Designing an antibody Fv against an Ideonella DUF1801 protein

A tryptophan on a loop, next to an arginine, is the landmark of this site on a DUF1801 domain-containing protein from Ideonella. The binder is an antibody Fv with two chains, VH and VL. Nothing here is measured in the laboratory: all structures and binding effects are computed predictions.

The target sequence, which may be one domain of the protein, is MRAARSKALIRAWLDFLPPPQRPVAERVRQLVLEAVPALEESIRWGHLVLALDGGRPLLALATHKTGLHLRPLGRSEGADMGEPAERGLRLRHNEPLPEADILALVRTCAQDQASAVAPPPPRRP

The starting design is VH: EVQLLESGGGLVQPGGSLRLSCAASGFKNPGLDSMWVRQAPGKGLEWVSGIDFYIGITVYADSVKGRFTISRDNSKNTLYLQMNSLRAEDTAVYYCAYWNGAHHSKPGSDIWGQGTMVTVSS VL: DIQMTQSPSTLSASVGDRVTITCRASQSVLIFLAWYQQKPGKAPKLLIYKASNLASGVPSRFSGSGSGTEFTLTISSLQPDDFATYYCQQYFFRPTFGQGTKVEIK

Predicted starting complex, target first:
């Protein structure tokens, strides 16, 4: 892991977020990384992507019109690409952060990944 | 040799719908990011939508979000753009493209179709 | 969205000239900046990715530099094949193109 380069990526992404969303994103990151310390962070087209080393991407965090959206990622690149299904948690700065639900989501995603065939990991910038 | 062929363009009234297709041939594995890029007559390039290969998310430009839907059928090796609620400002040549420049471990390369014209006019 | 601003919008040059095109991002995109070339009636072609890396098959007279918010495409000795429109594109966030720079024969 290249911590210094990862920090610069995350800082640039956080600076892009609307100011009220930055503390929410930082708290979500803190919770998720504390729950599953092996997660690696990357940025793809404005999404913070969380994946296990050697595993499939598990979660994405991104800005939406009304806040942040933390969502699980699918396992198939093919037929499920572009599905509009609403999954995950919408996280607004003017509402209590659902910390227990965030922890449950990340732990469920990590559990499901451990039971499935892992995809090749993405290459870092 | 990889080739991309767009189809589904044409003339449509405002508020109408079109579905663009981008058939890829010569691909063994579509392990590339997919995107649609448009260019209005006499204007510059505008990124419209894409699908990230590794994480599978879809992303849309603000100008089309809620109206356009990108999808990919890997069994048919085809990328789609469903365009609803079309407006005059959507008039453009639409290109499909595959791209690996985001994967910094490999030399950057791209594959483009020839484009298909969409005209939205009363 | 990140605004990408190119300068100049149009540039007149002769074969053999050194040509420089600049691209400014409204906020840092780190090194995630690409340059494309487009000729009339044709699809764009990738020239540079990661701000400074030549794409496959691109002549060495093309080079890119910069990081953060300011980027430069340089053609060291302009050739007849290089008269085209050039676009920068950031891809750190939701991808966006600059408005283009047309390089015309003087």
């Amino acid at each position: 892991m290249r911590a210094a380069r990862s920090k610069a990526l995350i800082r640039a992404w956080l600076d892009f977020l609307p100011p009220p969303q930055r503390p929410v994103a930082e708290r979500v990151r803190q919770l998720v990384l504390e729950a599953v310390p092996a997660l690696e962070e990357s940025i793809r087209w404005g999404h913070l992507v969380l994946a296990l080393d050697g595993g499939r991407p598990l979660l994405a965090l991104a800005t939406h019109k009304t806040g942040l959206h933390l969502r699980p990622l699918g396992r198939s690149e093919g037929a499920d690409m572009g599905e509009p299904a609403e999954r995950g948690l919408r996280l607004r700065h003017n509402e209590p952060l659902p910390e227990a639900d965030i922890l449950a989501l990340v732990r469920t995603c990590a559990q499901d990944q451990a039971s499935a065939v892992a995809p090749p990991p993405p290459r870092r910038p | 040799e990889v080739q991309l062929l767009e189809s589904g363009g044409g003339l449509v009234q405002p508020g109408g719908s079109l579905r663009l297709s981008c058939a890829a041939s010569g691909f063994k594995n579509p392990g590339l990011d997919s995107m649609w890029v448009r260019q209005a007559p006499g204007k510059g390039l505008e990124w419209v939508s894409g699908i990230d290969f590794y994480i599978g998310i879809t992303v849309y430009a603000d100008s089309v979000k809620g109206r356009f839907t990108i999808s990919r059928d890997n069994s048919k090796n085809t990328l789609y753009l469903q365009m609803n609620s079309l407006r005059a400002e959507d008039t453009a040549v639409y290109y499909c493209a595959y791209w690996n420049g985001a994967h910094h471990s490999k030399p950057g390369s791209d594959i483009w179709g020839q484009g298909t014209m969409v005209t939205v006019s009363s | 969205d990140i605004q990408m601003t190119q300068s100049p919008s149009t540039l007149s040059a002769s074969v053999g000239d050194r040509v420089t095109i600049t691209c400014r991002a409204s906020q840092s995109v780190l090194i995630f900046l690409a340059w494309y070339q487009q000729k009339p009636g044709k699809a764009p072609k990738l020239l540079i990715y990661k701000a400074s890396n030549l794409a496959s098959g691109v002549p060495s007279r093309f080079s890119g530099s910069g990081s953060g918010t300011e980027f430069t495409l340089t053609i060291s000795s302009l050739q007849p094949d290089d008269f085209a429109t050039y676009y920068c594109q950031q891809y750190f966030f939701r991808p966006t193109f600059g408005q283009g720079t047309k390089v015309e024969i003087k």

Residues are numbered sequentially along each chain, with no antibody numbering scheme. Binder residues carry VH or VL, and residues without a prefix belong to the target. Each mutant is made from, and compared with, the parent sequence, meaning the best design so far.

At the start, the tryptophan, W45, lies against VH D33, VH W47, VH D52, VH V59 and VL P95. Both aspartates form salt bridges with the neighboring R44. To one side, VL meets a helix bearing L9, A12, W13 and F16. To the other, CDR-H2 reaches across V49, P57, L73 and M81.

What does VH N29->S do, at a CDR-H1 asparagine that only grazes E77? The mutant is predicted to bind about as tightly as the parent sequence, which stays in place. The serine has no lasting target contact, and the contacts of VH F53 with E77 and VL F32 with P125 disappear. These peripheral interactions seem to count for little.

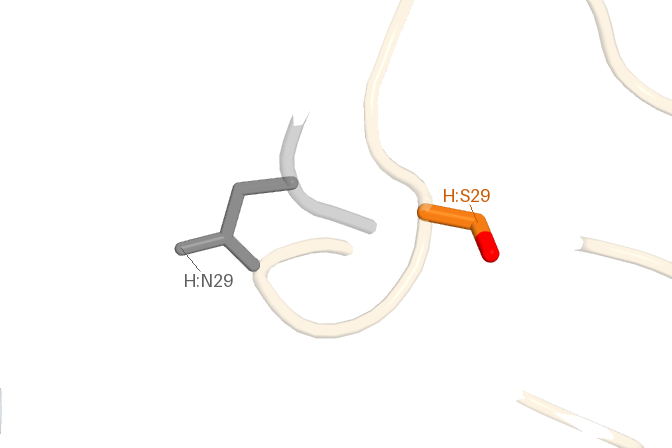
VH N29->S with the old binder laid onto the new pose, the old side chain in gray and the new in orange; target residues, blue in these close-ups, are too distant to be drawn here. Each close-up shows one of several predicted models, with close polar atoms joined by dashes; the text goes by what most predictions agree on, which may be fewer bonds.

What happens with VL P95->F, where the CDR-L3 proline rests against W45? This mutant is expected to be a much weaker binder. Its position on the target cannot be modelled reliably, so any explanation is tentative. Proline is compact and restricts the backbone, and phenylalanine may both disturb the loop and crowd the tryptophan.

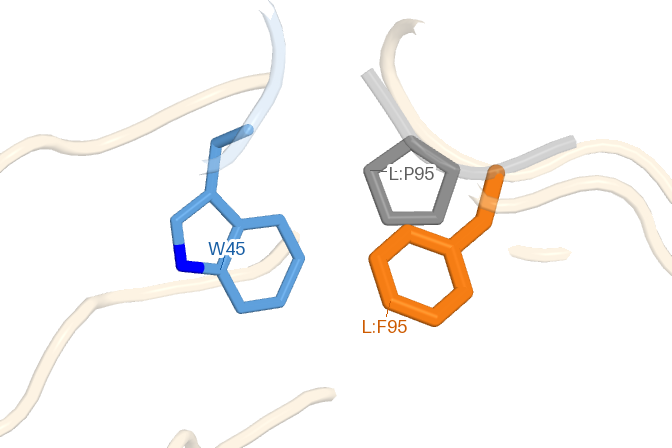
VL P95->F, shown with target W45.

How does VH N29->S / VL I31->D fare, pairing the swap near E77 with one at a CDR-L1 isoleucine that has no stable target contact? It is predicted to bind more tightly and becomes the parent sequence. VL D31 forms a salt bridge with R5, and VL L30 gains contact with A8, while VH F53 leaves E77 and VH I55 leaves R44. VH S29 again has no partner. Since that swap alone makes little difference, the gain probably comes from replacing an idle hydrophobic side chain with an acid within reach of an arginine.

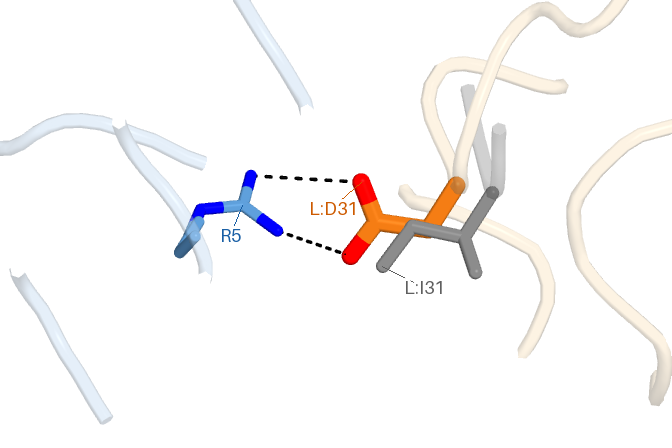
VL I31->D, shown with target R5.

What about VH Y54->D / VH I55->Y / VL F93->I? In CDR-H2, the original tyrosine lies against R44 and P57, and the isoleucine against V49, P57 and L73, while the CDR-L3 phenylalanine meets F16. A weaker binder is expected, and the pose shifts. VH D54 makes a salt bridge with R123, VH Y55 contacts R44, V49 and P57, and VL I93 touches F16 and G46. However, VL F92 loses I43 and its backbone hydrogen bond to G46. The new charge pair apparently cannot make up for the altered fit, though no single swap can be blamed.

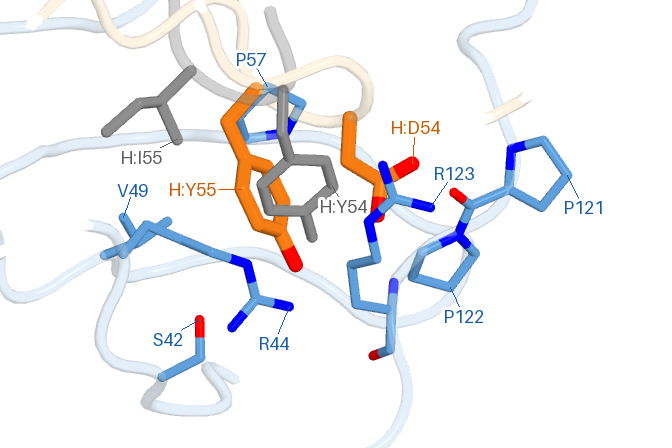
VH Y54->D / VH I55->Y, with target residues including R44, V49, P57 and R123.

What follows from VH G56->S / VL F93->N, changing a glycine that brushes M81 and the phenylalanine against F16? The prediction is that the mutant binds more weakly. VH S56 only skims R71 and M81, and VL N93 still reaches F16. The pose moves, separating VH D52 from W45 and VH Y54 from R44. A polar amide is plausibly a poorer partner for F16 than an aromatic ring, but the serine may share responsibility.

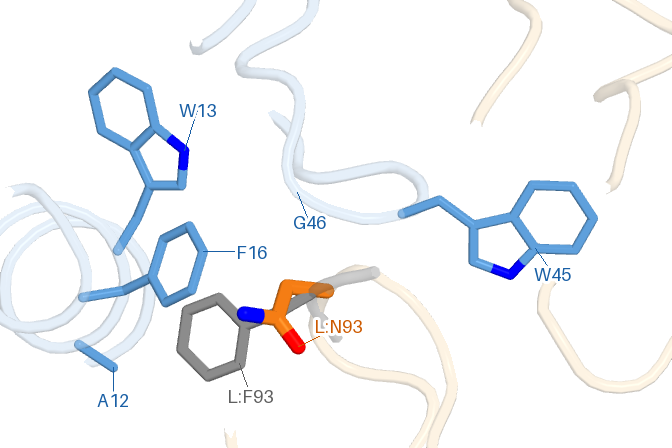
VL F93->N, shown with target A12, W13, F16, W45 and G46.

What is the effect of VL F92->L, at a CDR-L3 ring that contacts L9, A12, W13 and I43 and whose backbone hydrogen-bonds to G46? The mutant is expected to be a stronger binder, and the swap is carried forward. Leucine retains I43 and the backbone bond but gives up the helix contacts. VH W47 also loses W45, and VL L30 loses A12. The contacts do not explain the gain, although a smaller hydrophobic side chain might sit here with less strain.

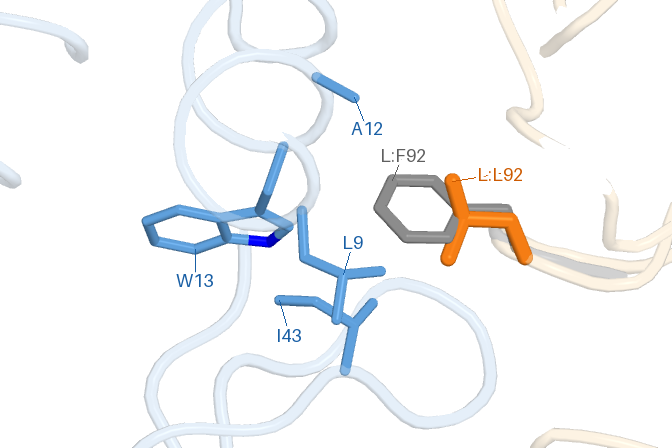
VL F92->L, shown with target L9, A12, W13 and I43.

How does the design respond to VH D52->Y, when this CDR-H2 aspartate pairs with R44 and also lies against W45? It is predicted to bind more weakly. The antibody adopts a different pose, with the tyrosine against P37. Removing the charge that complements R44 while adding a bulky ring probably makes the original arrangement unfavorable.

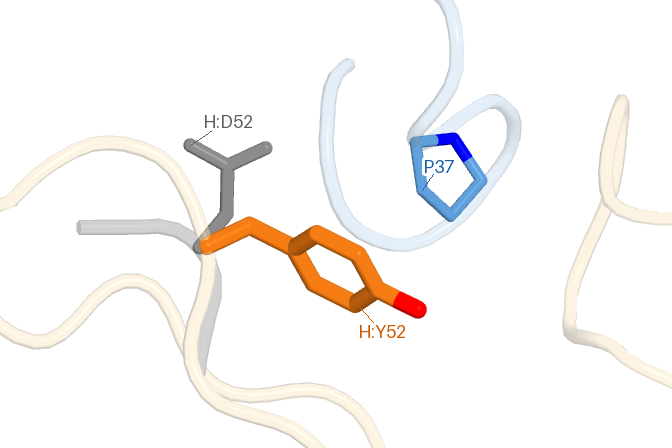
VH D52->Y, with the old binder laid onto the new pose and target P37 drawn.

And VL F93->G, where the phenylalanine now covers both A12 and F16? The mutant is expected to be a far weaker binder. Glycine makes only glancing contact with F16, W45 and G46, though VL L30 regains A12. This single swap suggests that the ring supplies important hydrophobic contact with the helix. Glycine may also loosen the loop.

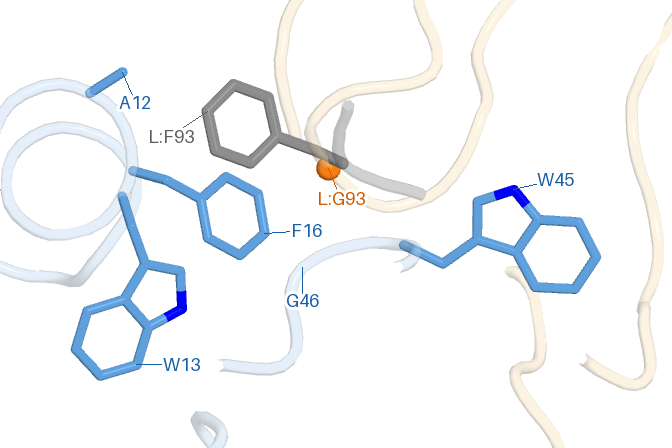
VL F93->G, shown with target A12, W13, F16, W45 and G46.

What comes of VH S34->L, at a CDR-H1 serine just within reach of W45? Binding is predicted to be weaker. The leucine itself still hardly meets W45, while VH W47, VH I57 and VH W99 all gain contact with it. Across the interface, VL I2 loses F16, VL F32 loses L9 and VL L92 loses I43. The added bulk may rearrange the surroundings of the tryptophan at the expense of the VL contacts.

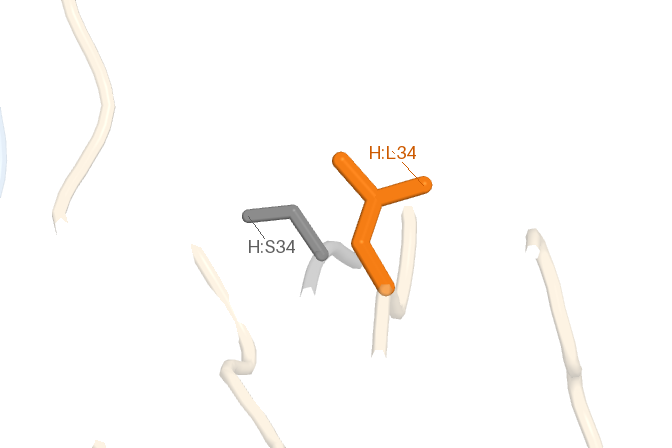
VH S34->L, with no target residue near enough to be drawn.

What does VH G56->K / VL D31->R do, replacing the glycine near M81 and the aspartate paired with R5? Predicted binding is essentially unchanged, and the parent sequence is kept. VH K56 lies against M81, while VL R31 finds no stable partner. VH W47 returns to W45 and VL L30 to A12. These gains may offset the lost salt bridge, which therefore looks helpful but not indispensable.

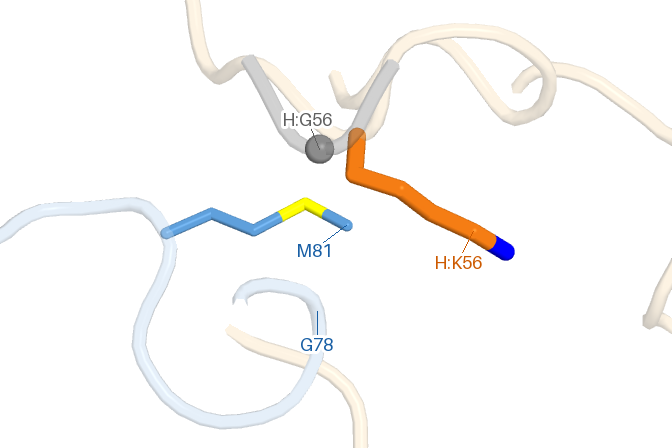
VH G56->K, shown with target G78 and M81.

What of VH H104->S / VL Y91->S / VL F93->G? The CDR-H3 histidine grazes R44, the CDR-L3 tyrosine grazes W45, and the phenylalanine covers A12 and F16. The mutant is predicted to bind much more weakly, and no dependable pose emerges. VL F93->G is very costly by itself and could account for this, so little can be learned about the serines.

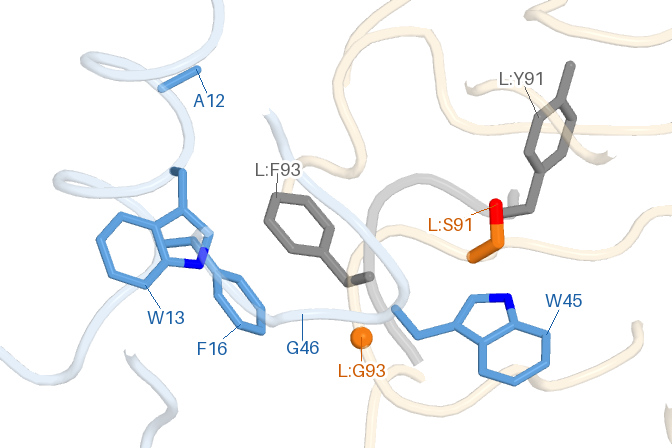
VL Y91->S / VL F93->G, shown with target A12, W13, F16, W45 and G46.

How does VH G50->S / VH D52->E / VL D31->N turn out? The glycine is at the edge of W45, VH D52 engages R44 and W45, and VL D31 pairs with R5. A much weaker binder is expected, with its placement on the target uncertain. Glutamate keeps the charge but reaches farther, serine adds bulk near W45, and asparagine cannot form a salt bridge with R5. Crowding around R44 and W45 is a possible cause, but the effects cannot be separated.

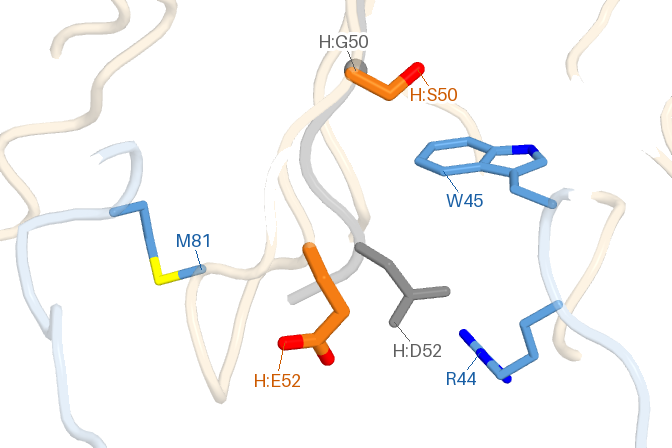
VH G50->S / VH D52->E, with the mutant laid onto the earlier design's pose and target R44, W45 and M81 drawn.

What happens with VH D33->Y, at the CDR-H1 aspartate that pairs with R44 and rests against W45? This mutant is predicted to bind far more weakly. The tyrosine makes no lasting target contact, the pose shifts, and VH I55 and VL Q27 lose L73 and F16, respectively. As at VH D52, a short acid appears to suit the neighborhood of R44 better than a large neutral ring.

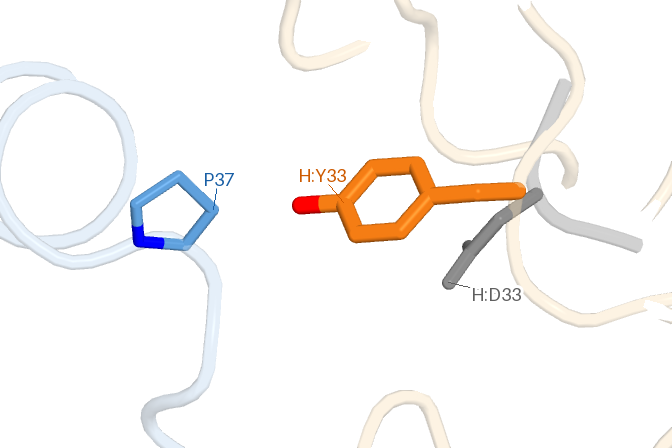
VH D33->Y, with the old binder laid onto the new pose and target P37 drawn.

What is the result of VH G31->S / VH I55->L / VH N100->L? Neither the CDR-H1 glycine nor the CDR-H3 asparagine has a consistent target contact, while the isoleucine lies against R44, V49, P57 and L73. The mutant is expected to be a stronger binder, and all three swaps enter the parent sequence. VH L55 keeps R44, V49 and P57, lets go of L73, and forms a backbone hydrogen bond with G74. VH S31 brushes P122, and VH L100 has no partner. Elsewhere, VH D33 and VH D52 gain salt bridges with R124, and VH Y54 hydrogen-bonds to the backbone of G55. These polar links probably help, but the credit belongs to the combination.

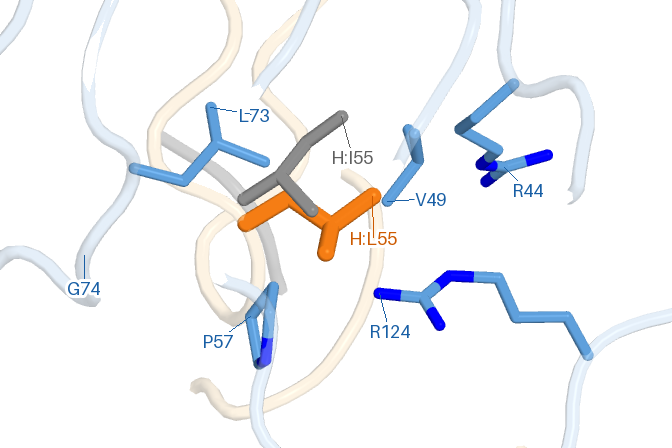
VH I55->L, shown with target R44, V49, P57, L73, G74 and R124.

What about VH H103->Y / VL F93->S, where the CDR-H3 histidine skims R123 and the phenylalanine now contacts A12, W13, F16 and G46? Binding is predicted to be much weaker, and the complex has no reliable pose. A small polar serine is unlikely to replace the ring against the helix, in keeping with the glycine result. The tyrosine's own effect is unknown.

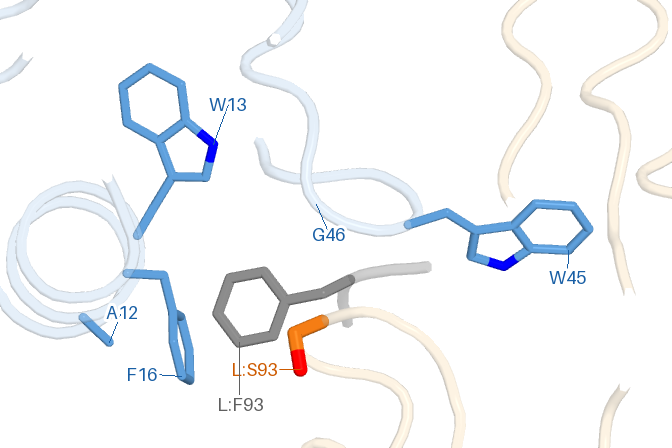
VL F93->S, shown with target A12, W13, F16, W45 and G46.

What does VH A102->Y / VL R94->K bring, given that the CDR-H3 alanine lightly touches R123 and the CDR-L3 arginine lightly touches W45 and G46? The mutant is expected to be a far weaker binder. VH Y102 grazes R124, and VL K94 keeps the faint contacts of the arginine. Both salt bridges to R124 vanish, as does the contact of VH Y54 with P121. The tyrosine may displace the target's C-terminal tail, although a contribution from the lysine cannot be excluded.

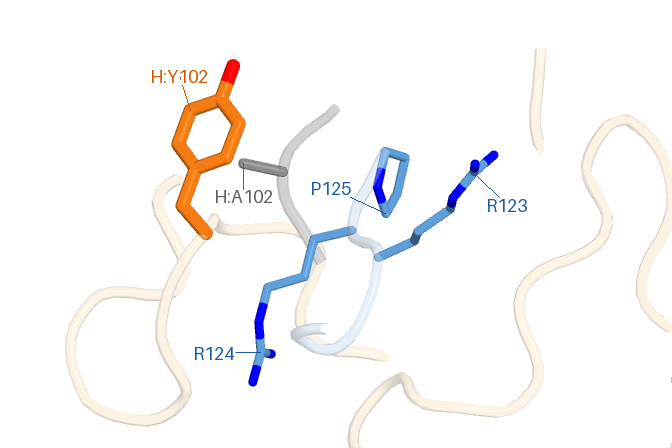
VH A102->Y, shown with target R123, R124 and P125.

How does VH A102->Y / VH P107->N / VL F93->S fare? The alanine borders R123, the CDR-H3 proline has no regular target contact, and the phenylalanine meets A12, W13, F16 and G46. It is predicted to bind much more weakly, with no trustworthy pose to inspect. Losing the ring and disturbing the tail are both plausible causes, and removing the proline could also change the shape of CDR-H3.

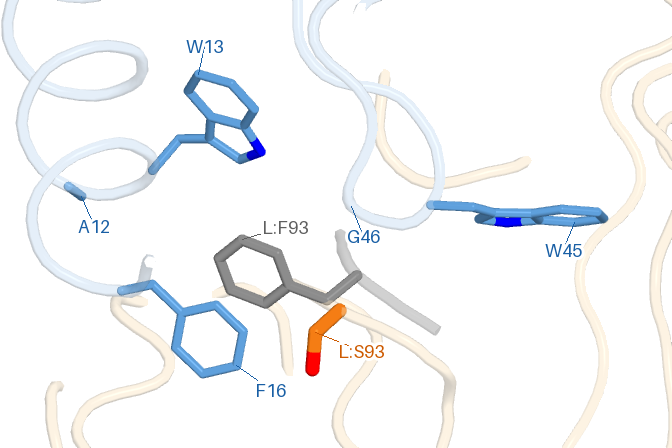
VL F93->S, shown with target A12, W13, F16, W45 and G46.

The best design overall carries VH N29->S / VH G31->S / VH I55->L / VH N100->L / VL I31->D / VL F92->L. It is predicted to bind far more tightly than the starting design, and its interface is modelled with confidence.

Its sequence is VH: EVQLLESGGGLVQPGGSLRLSCAASGFKSPSLDSMWVRQAPGKGLEWVSGIDFYLGITVYADSVKGRFTISRDNSKNTLYLQMNSLRAEDTAVYYCAYWLGAHHSKPGSDIWGQGTMVTVSS VL: DIQMTQSPSTLSASVGDRVTITCRASQSVLDFLAWYQQKPGKAPKLLIYKASNLASGVPSRFSGSGSGTEFTLTISSLQPDDFATYYCQQYLFRPTFGQGTKVEIK

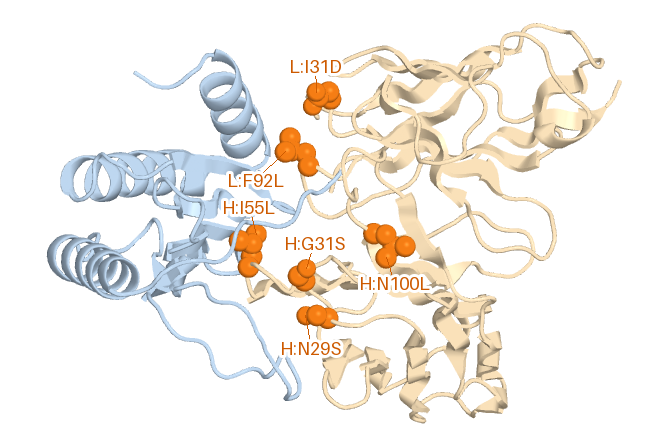
The whole final complex, with the target in pale blue, the binder in pale orange and the side chains that differ from the start as orange spheres.

What, then, does this target want from a binder? Around R44 and W45, the predictions favor short acids at VH D33 and VH D52, which can also pair with R124, and compact neighbors such as VL P95 and VH S34. Against the helix, they favor an aromatic ring at VL F93, covering A12, W13 and F16. Beside it, leucine is preferred to phenylalanine at VL L92, meeting I43 while its backbone bonds to the W45 and G46 loop. An acid at VL D31 suits R5, although other changes may compensate for its loss.

In CDR-H2, the favored design has an aliphatic side chain at VH L55 over V49 and P57, with VH Y54 lying along the tail prolines and hydrogen-bonding to the target backbone. Neither position is tested alone. The predictions argue against replacing the central aspartates with tyrosine, adding bulk beside W45, or making VL F93 small or polar. Less certainly, they also disfavor a large ring at VH A102, next to the target's tail.